# Designing a nanobody against bacterial polyribonucleotide nucleotidyltransferase

The surface that the nanobody covers runs across several beta strands, their adjoining loops and a short stretch of helix, and it mixes charged and nonpolar side chains. It belongs to a segment of bacterial polyribonucleotide nucleotidyltransferase, an enzyme that degrades RNA.

Target sequence: MDFGACVEILPGTEGLLHISQIAEERIANVTDVLKEGDELAVKVIEVDKTGRIRLSRKEVLIAQKAAKS

Starting nanobody: QVQLVESGGGLVQAGDSLRVSCAGSGFTFSRAYLGWFRQAPGKEREFVASIGRYGLTQYADSVRGRFTISRDNAESMMYLQMNSLKPEDTAVYYCAAREVRGTITISGHNFKYWGQGTQVTVSS

In silico complex, binder last:
């Protein structure tokens, strides 16, 4: 039942952060990694045909690791 | 005092449509993450649908394409339009709400406020 999180990325604009996109590793529960009130760096990975915004934290983490190498 | 009050349940036949409603008071409705859940006798309560404060919707796979969640912030109302109803949709339907305090709302989880439920019965 746990799909991920709804994230307000700009005033008036929401995107979906799916559980598979929260971290590089598989996670069992969204609440193990995310909490209400966290500051979150995310990237828009897709805007679908219905206008839904899909987000990824996983891609941000991958990019951050690559930049440090 | 936060209140969520469901209405519009009833007895219908398979294939029929029904719209259930949820009236919210005692909180800032327009800033809330809202959802519908259902519980059949002898089963655990299950997620049906949710809607973010700006209208981002999510649905359980069992209802996707048949049910539509919507909200009317001016009237402090949330709706669930249920089309092509099946006997397995028979359940008590609950509206639920969570106050949004930041930019992150965990989908389908940790709802704080709950209604008393409205019975939907679908006969074959």
């Amino acid at each position: 039942m746990d799909f991920g999180a709804c994230v307000e990325i700009l005033p008036g604009t929401e995107g979906l952060l799916h559980i598979s996109q929260i971290a590089e590793e598989r996670i069992a529960n969204v609440t193990d990694v995310l909490k209400e009130g966290d500051e979150l760096a995310v990237k828009v990975i897709e805007v679908d045909k219905t206008g839904r915004i899909r987000l990824s934290r996983k891609e941000v983490l991958i990019a951050q690791k690559a930049a440090k190498s | 005092q936060v209140q969520l009050v469901e209405s519009g349940g009833g007895l219908v036949q398979a294939g029929d449509s029904l719209r259930v409603s949820c009236a919210g008071s005692g909180f800032t409705f327009s800033r809330a993450y809202l959802g519908w859940f259902r519980q059949a006798p002898g089963k655990e309560r299950e997620f049906v649908a949710s809607i973010g404060r700006y209208g981002l919707t999510q649905y359980a796979d069992s209802v996707r394409g048949r049910f539509t969640i919507s909200r009317d912030n001016a009237e402090s109302m949330m709706y669930l339009q249920m089309n092509s109803l099946k006997p397995e949709d028979t359940a008590v339907y609950y509206c639920a709400a969570r106050e949004v305090r930041g930019t992150i709302t965990i989908s389908g989880h940790n709802f704080k406020y709950w209604g008393q439920g409205t019975q939907v019965t679908v006969s074959s």

Each variant is built from the best design so far, the incumbent, and compared with it. Replacements are always in the binder, whose three variable loops are CDR1, CDR2 and CDR3. All structures and binding effects here are computed, and only experiments could confirm them. The starting nanobody has no reliably predicted position on the target.

## 1. T103N

T103N, in CDR3, is predicted to be neutral. It exchanges a branched, hydroxyl-bearing side chain for an amide that can donate and accept hydrogen bonds. Neither design can be placed on the target with confidence, so there are no contacts to compare. The starting design remains the incumbent.

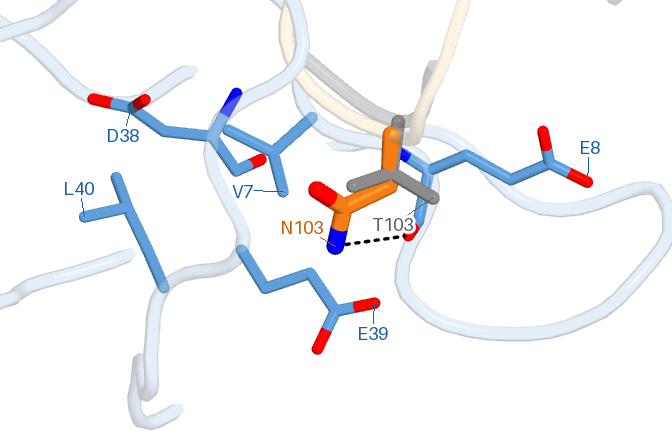
T103N, with the old side chain in gray, the new one in orange, and target V7, E8, D38, E39 and L40 in blue. Throughout, dashed lines are the polar contacts of just the one model drawn; some don't hold up in repeat predictions, and the text doesn't count them.

## 2. I104Y

With I104Y, also in CDR3, predicted binding is improved. The nanobody now takes up a defined position, with Y104 resting against target V7, L34, K35, E36 and L40 and hydrogen bonding to the backbone of K35. Tyrosine plausibly suits this patch because it offers a broad ring to the nonpolar residues and a hydroxyl to the main chain. This variant becomes the incumbent.

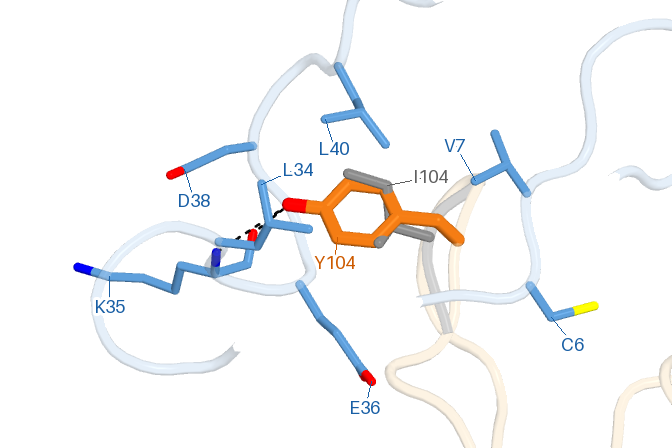
I104Y among target C6, V7, L34, K35, E36, D38 and L40.

## 3. L56Y

The CDR2 replacement L56Y is inferior by the score. In the incumbent, L56 lies against target C6, E14, G15 and L16, and its backbone hydrogen bonds to E14. With tyrosine, the placement of the nanobody becomes uncertain. A long, flat ring may fit this strand surface less well than a compact aliphatic group does. Leucine stays.

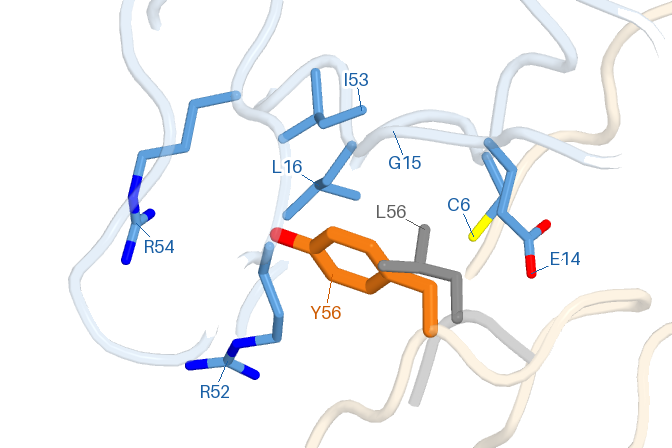
L56Y beside target C6, E14, G15, L16 and R52.

## 4. T105N

T105N, in CDR3, is predicted to be deleterious. T105 makes a main-chain hydrogen bond with the backbone of target C6, as paired beta strands do, whereas the variant yields no dependable complex. Side chains can influence such a bond indirectly: beta-branched threonine favors an extended backbone more than asparagine does, which may explain the loss. The replacement is dropped.

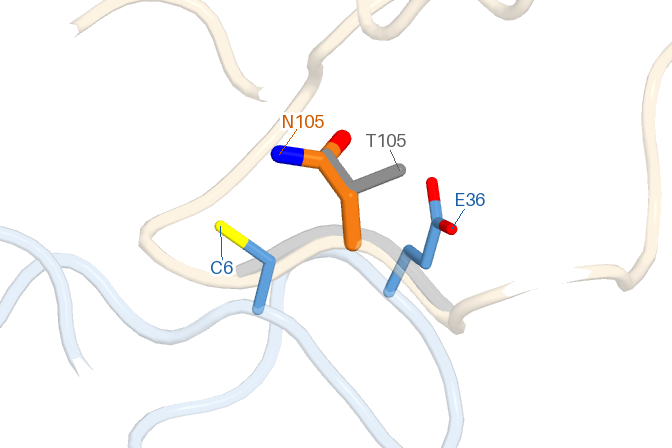
T105N with target C6 and E36.

## 5. Y54D

The variant carrying Y54D in CDR2 is expected to be a weaker binder. Y54 contacts target E8, G12 and E14, hydrogen bonds to E8, and bonds through its backbone to E14. The aspartate variant has no trustworthy placement. Losing the ring and bringing a negative charge close to two glutamates are both likely costs, and the incumbent keeps Y54.

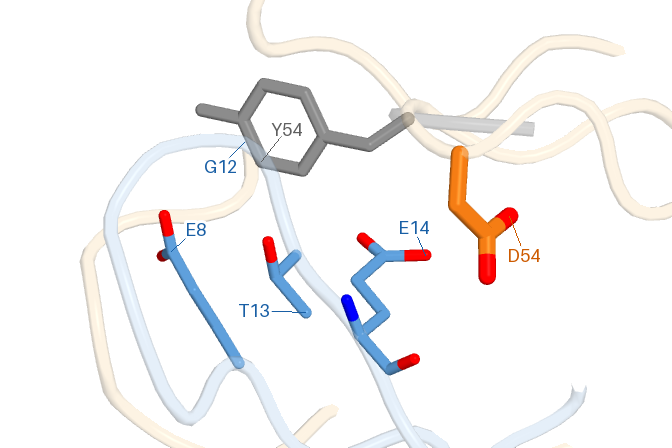
Y54D near target E8, G12, T13 and E14.

## 6. G52D and G108Y

Combining G52D in CDR2 with G108Y in CDR3 greatly reduces predicted binding. Binder G52 only grazes target C6 and E14, as G108 does target M1, and the variant cannot be positioned reliably. Aspartate could be repelled by target E14, or tyrosine could disturb the shape of CDR3, but their effects cannot be separated. Neither is kept.

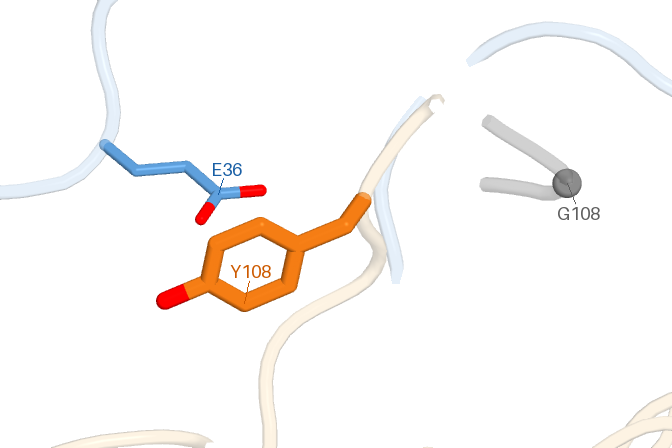
G108Y near target E36, with the variant overlaid on the earlier design's pose.

## 7. Y104S

Predicted binding is reduced by Y104S in CDR3. Serine retains a hydroxyl, but it is probably too short to reach the backbone of target K35 or to cover V7, L34 and L40 as tyrosine does. The modelled complex loses its definition, suggesting that a hydroxyl alone is not enough here. Y104 stays.

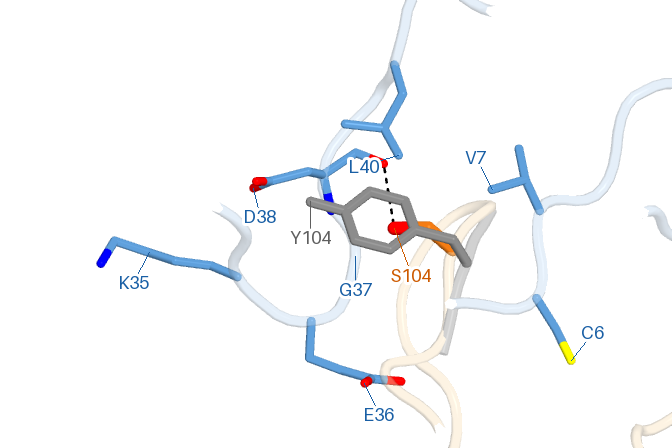
Y104S with target V7, K35, E36, G37 and L40.

## 8. Y54P

Y54P, in CDR2, is inferior to the incumbent by the score. Proline has no aromatic ring to lay against target E8, G12 and E14, and no hydroxyl to offer E8. It also restricts the loop and lacks a backbone NH, which could disrupt the backbone bond to E14. No clear binding arrangement emerges, and the variant is set aside.

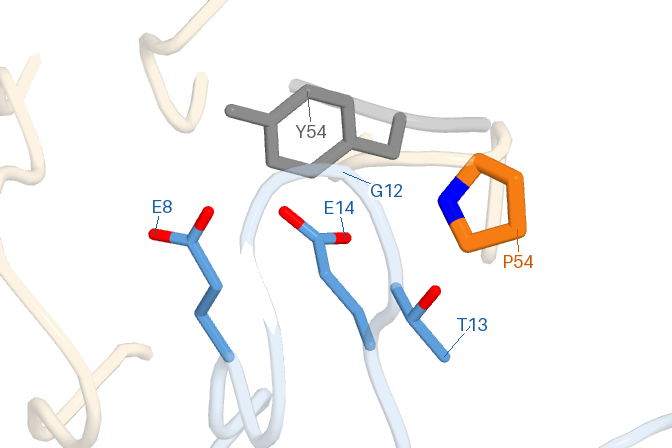
Y54P beside target E8, G12, T13 and E14.

## 9. S107I

S107I, in CDR3, is predicted to be strongly beneficial. Serine bonds to the backbone of target G4 through both its main chain and its side chain. Isoleucine keeps the main-chain bond and trades the other for packing against target F3, G4, A5 and C6. Elsewhere, binder R64 loses its salt bridge to target D2.

Covering this largely nonpolar stretch appears to be worth more than the lost polar contacts, and beta branching may also steady the extended backbone. The incumbent now carries I104Y and S107I.

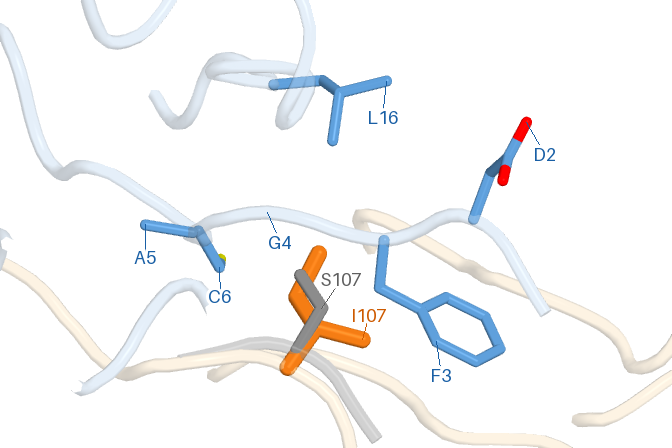
S107I alongside target D2, F3, G4, A5, C6 and L16.

## 10. Y104R

With Y104R in CDR3, the nanobody is expected to be a much weaker binder. The tyrosine that covers target V7, L34 and L40 and bonds to the K35 backbone is gone, and the complex is no longer predicted with confidence. Arginine has length, but its flexible, charged side chain seems a poor substitute for the ring, even with target E36 nearby. The incumbent stands.

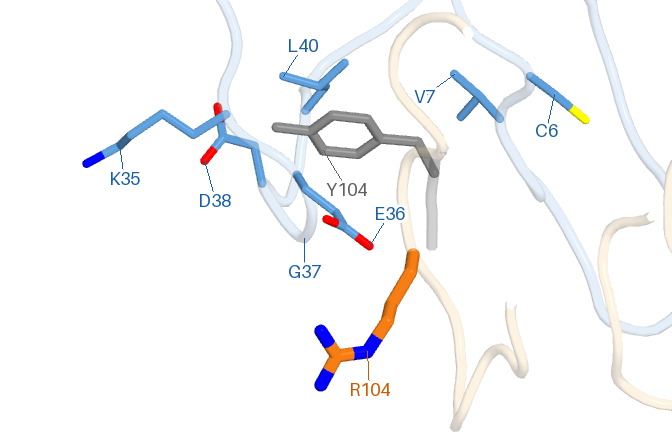
Y104R among target V7, K35, E36, D38 and L40.

## 11. L56Y

L56Y, now made in the design containing I107, is far inferior by the score. This time the complex is defined. Y56 keeps the backbone bond to target E14 and the packing with E14, G15 and L16, but leaves C6 and reaches target R52. In CDR3, binder T105 gains a hydrogen bond to target E36, while binder I106 loses contact with target T31.

The ring may both fit C6 poorly and shift the wider interface. Leucine is favored in both backgrounds and is retained.

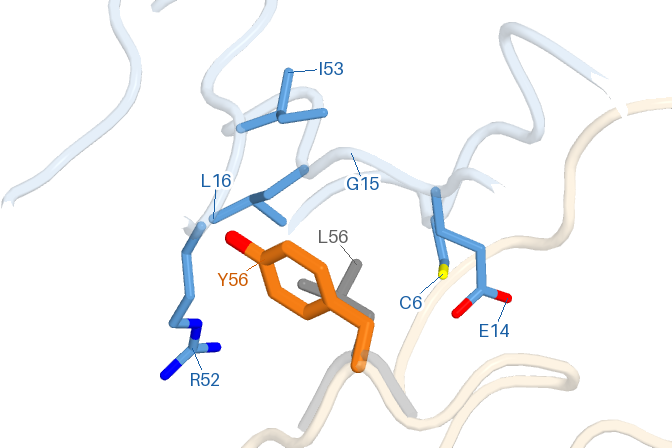
L56Y with target C6, E14, G15, L16, R52 and I53.

## 12. T57G

Predicted binding is essentially unchanged by T57G in CDR2. Position 57 hydrogen bonds to target R52 through its backbone, and glycine preserves that bond, so the threonine side chain appears dispensable. Binder R64 comes close to the like-charged target R52, and binder G55 loses its backbone bond to target E14, without evident net cost. The incumbent keeps T57.

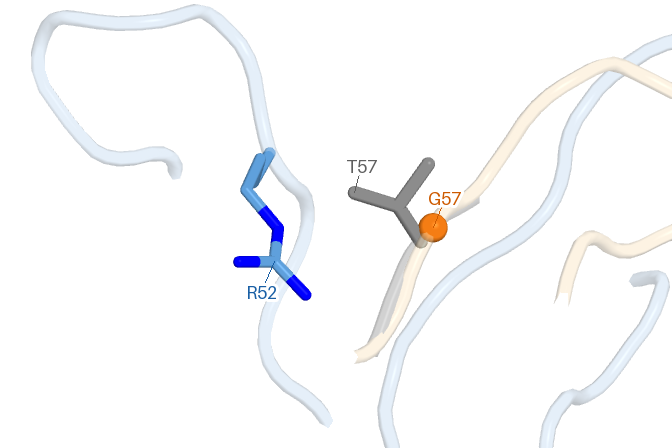
T57G next to target R52.

## 13. T103N

In the present incumbent, the CDR3 replacement T103N is predicted to be beneficial. Asparagine preserves threonine's main-chain pairing with target E8, and adds contact with E39 and a hydrogen bond to the L40 backbone. Binder R98 and N110 also gain packing against target E36.

The same replacement is neutral in the starting design. A reasonable inference is that the amide helps only once the loop is seated, as it is with Y104 and I107. N103 joins them in the new incumbent.

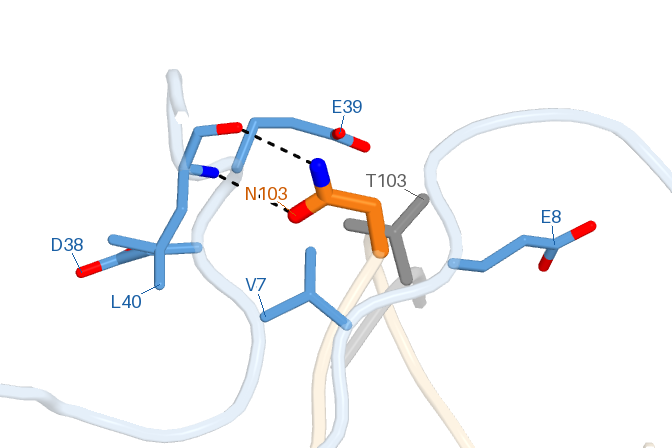
T103N among target V7, E8, D38, E39 and L40.

## 14. R101P

R101P, in CDR3, reduces predicted binding. Arginine makes only glancing contact with target G37 and D38, proline still brushes G37, and binder Y54 gains contact with target T13. These small differences do not explain the outcome, although proline may constrain the loop unfavorably. R101 is retained.

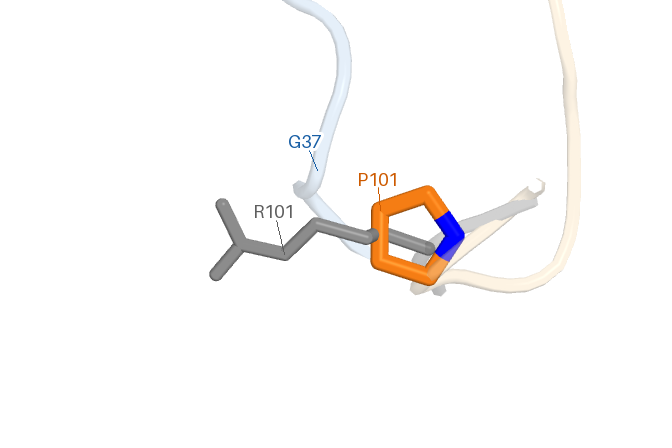
R101P near target G37.

## 15. G52F

G52F, in CDR2, is about level with the incumbent by the score. Where glycine scarcely meets target C6 and E14, phenylalanine presses against C6, V7 and E14, and binder R31 gains a salt bridge to target E8. However, binder F47 and L56 lose their packing with target F3 and L16, respectively, and binder R53 loses its backbone bond to target E14. Gains and losses seem to cancel, and the incumbent is unchanged.

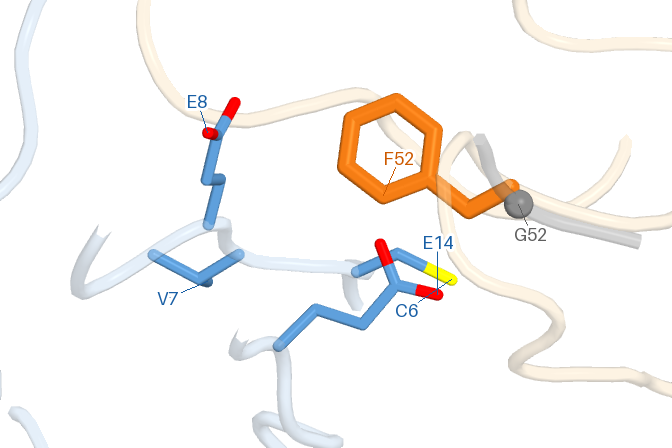
G52F with target C6, V7, E8 and E14.

## 16. R98L

The CDR3 replacement R98L is predicted to be neutral. Arginine lies against target E36 and forms a salt bridge with it, while leucine hardly reaches it. The bridge apparently adds little, perhaps because the attraction is offset by the cost of stripping water from both charges. The incumbent keeps R98.

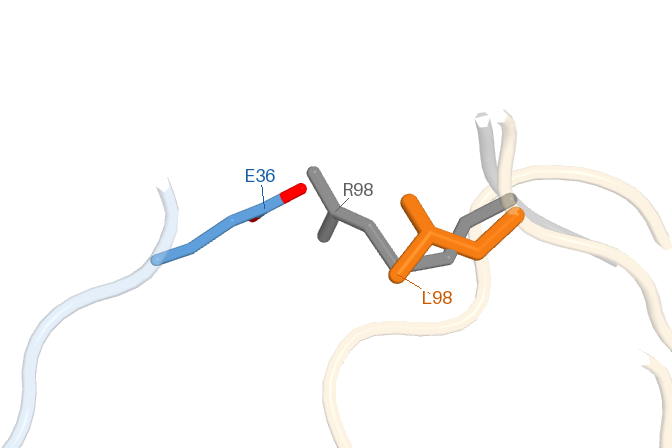
R98L beside target E36.

## 17. G52V and R53H

Together, G52V and R53H in CDR2 are predicted to be strongly deleterious. In the incumbent, G52 lightly touches target C6 and E14, while R53 makes a salt bridge to target E8 and a backbone bond to E14. The variant has no reliable placement. Histidine, shorter and mostly uncharged, may forfeit the bridge, and valine may crowd the loop near its backbone. Neither is tested alone, so the cause stays open, and both are discarded.

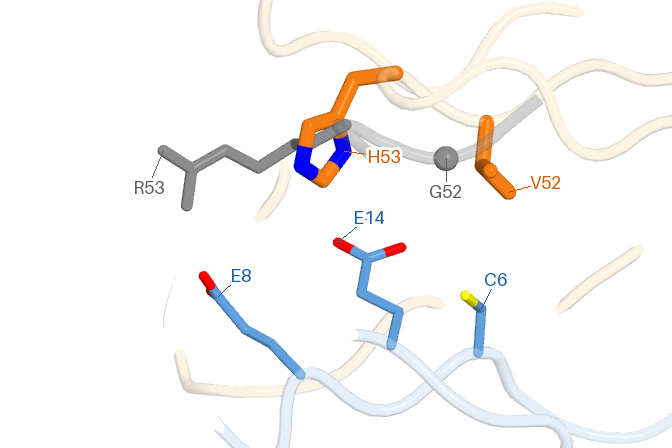
G52V and R53H near target C6, E8 and E14.

## 18. G52F and G55Y

Together, G52F and G55Y in CDR2 improve predicted binding. F52 replaces glycine's slight contacts with packing against target C6, V7, E8 and E14. Y55 keeps the backbone bond that G55 makes to target E14, and adds packing against that residue and a hydrogen bond to its backbone. Binder R31 gains a salt bridge to target E8, and binder Y104 reaches target E39. Binder F47 and Q58 lose contact with target F3, as does binder L56 with target L16.

Because G52F alone is neutral in the same incumbent, adding G55Y makes the difference, although whether Y55 needs F52 is untested. The pair is carried forward.

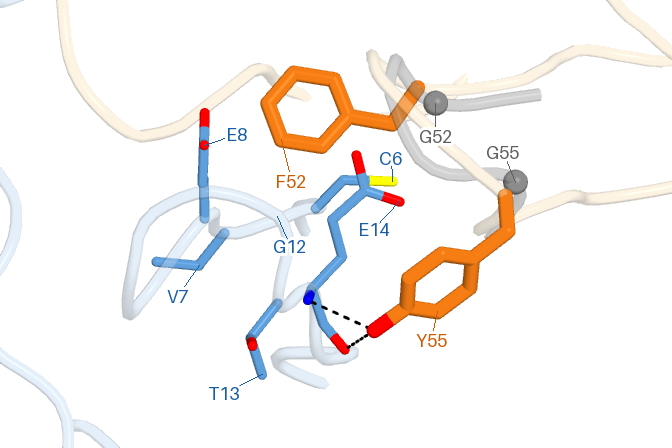
G52F and G55Y with target C6, V7, E8, G12, T13 and E14.

## 19. Y59F and N103D

The variant with Y59F in CDR2 and N103D in CDR3 is expected to be a much weaker binder. Y59 has no persistent target contact. N103 pairs through its main chain with target E8 and D38, touches E39 and bonds to the L40 backbone. After the replacements, the position of the nanobody is uncertain.

Aspartate would lose the amide's hydrogen bond donor and put a negative charge among acidic residues. That is a plausible cause, but an indirect effect of Y59F cannot be excluded. Neither is adopted.

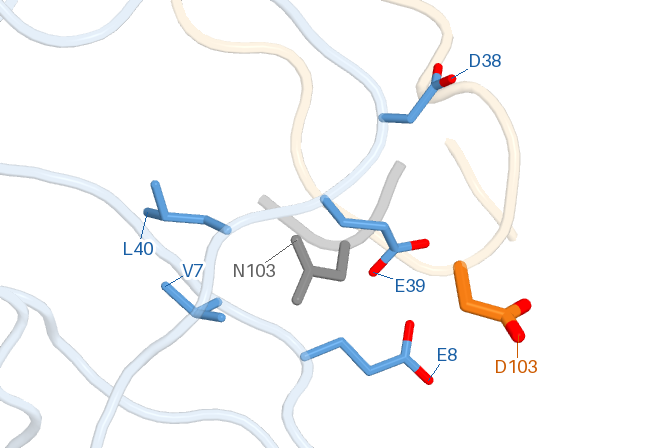
N103D with target V7, E8, D38, E39 and L40, the variant overlaid on the earlier design's pose.

## The final design

The best design overall is variant 18, which carries G52F, G55Y, T103N, I104Y and S107I. It is far superior to the start by the score, and its interface is predicted with confidence.

Final nanobody: QVQLVESGGGLVQAGDSLRVSCAGSGFTFSRAYLGWFRQAPGKEREFVASIFRYYLTQYADSVRGRFTISRDNAESMMYLQMNSLKPEDTAVYYCAAREVRGNYTIIGHNFKYWGQGTQVTVSS

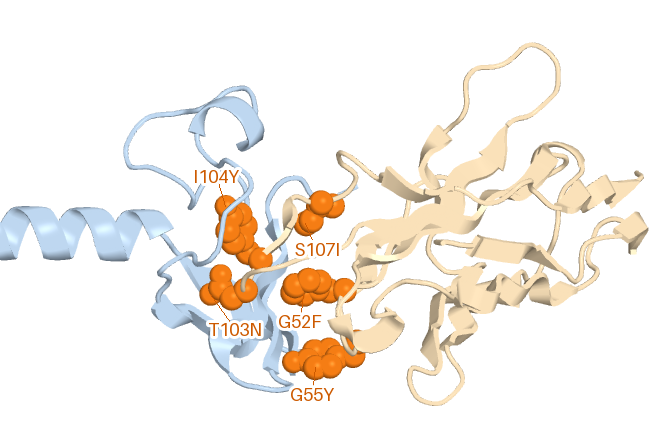
The whole final complex, with the target in pale blue, the binder in pale orange, and side chains that differ from the start as orange spheres.

## What this target wants from a binder

The predictions favor a CDR3 that runs along the target like an added strand, with binder positions 103, 105 and 107 bonding to the backbones of target E8, C6 and G4. The preferred side chains are a neutral amide at 103, tyrosine at 104 over target V7 and L40, threonine at 105, and nonpolar isoleucine at 107. Binder I106 and H109 extend the contact to the helix around target T31.

In CDR2, they favor aromatic residues at 52 and 55 as a pair, tyrosine at 54 and leucine at 56, gathered around target C6, E8 and E14. Binder R31 and R53 supply positive charge to target E8, though neither is tested alone. The binder's side chains at 57 and 98 appear to matter little.

The predictions argue against serine or arginine at 104, asparagine at 105, tyrosine at 56, aspartate at 54, and proline at 54 or 101. Every variant that introduces aspartate near this acidic surface fares worse, although only at 54 is that replacement isolated. Overall, they favor preserving the backbone hydrogen bonds and adding well-fitted packing around them.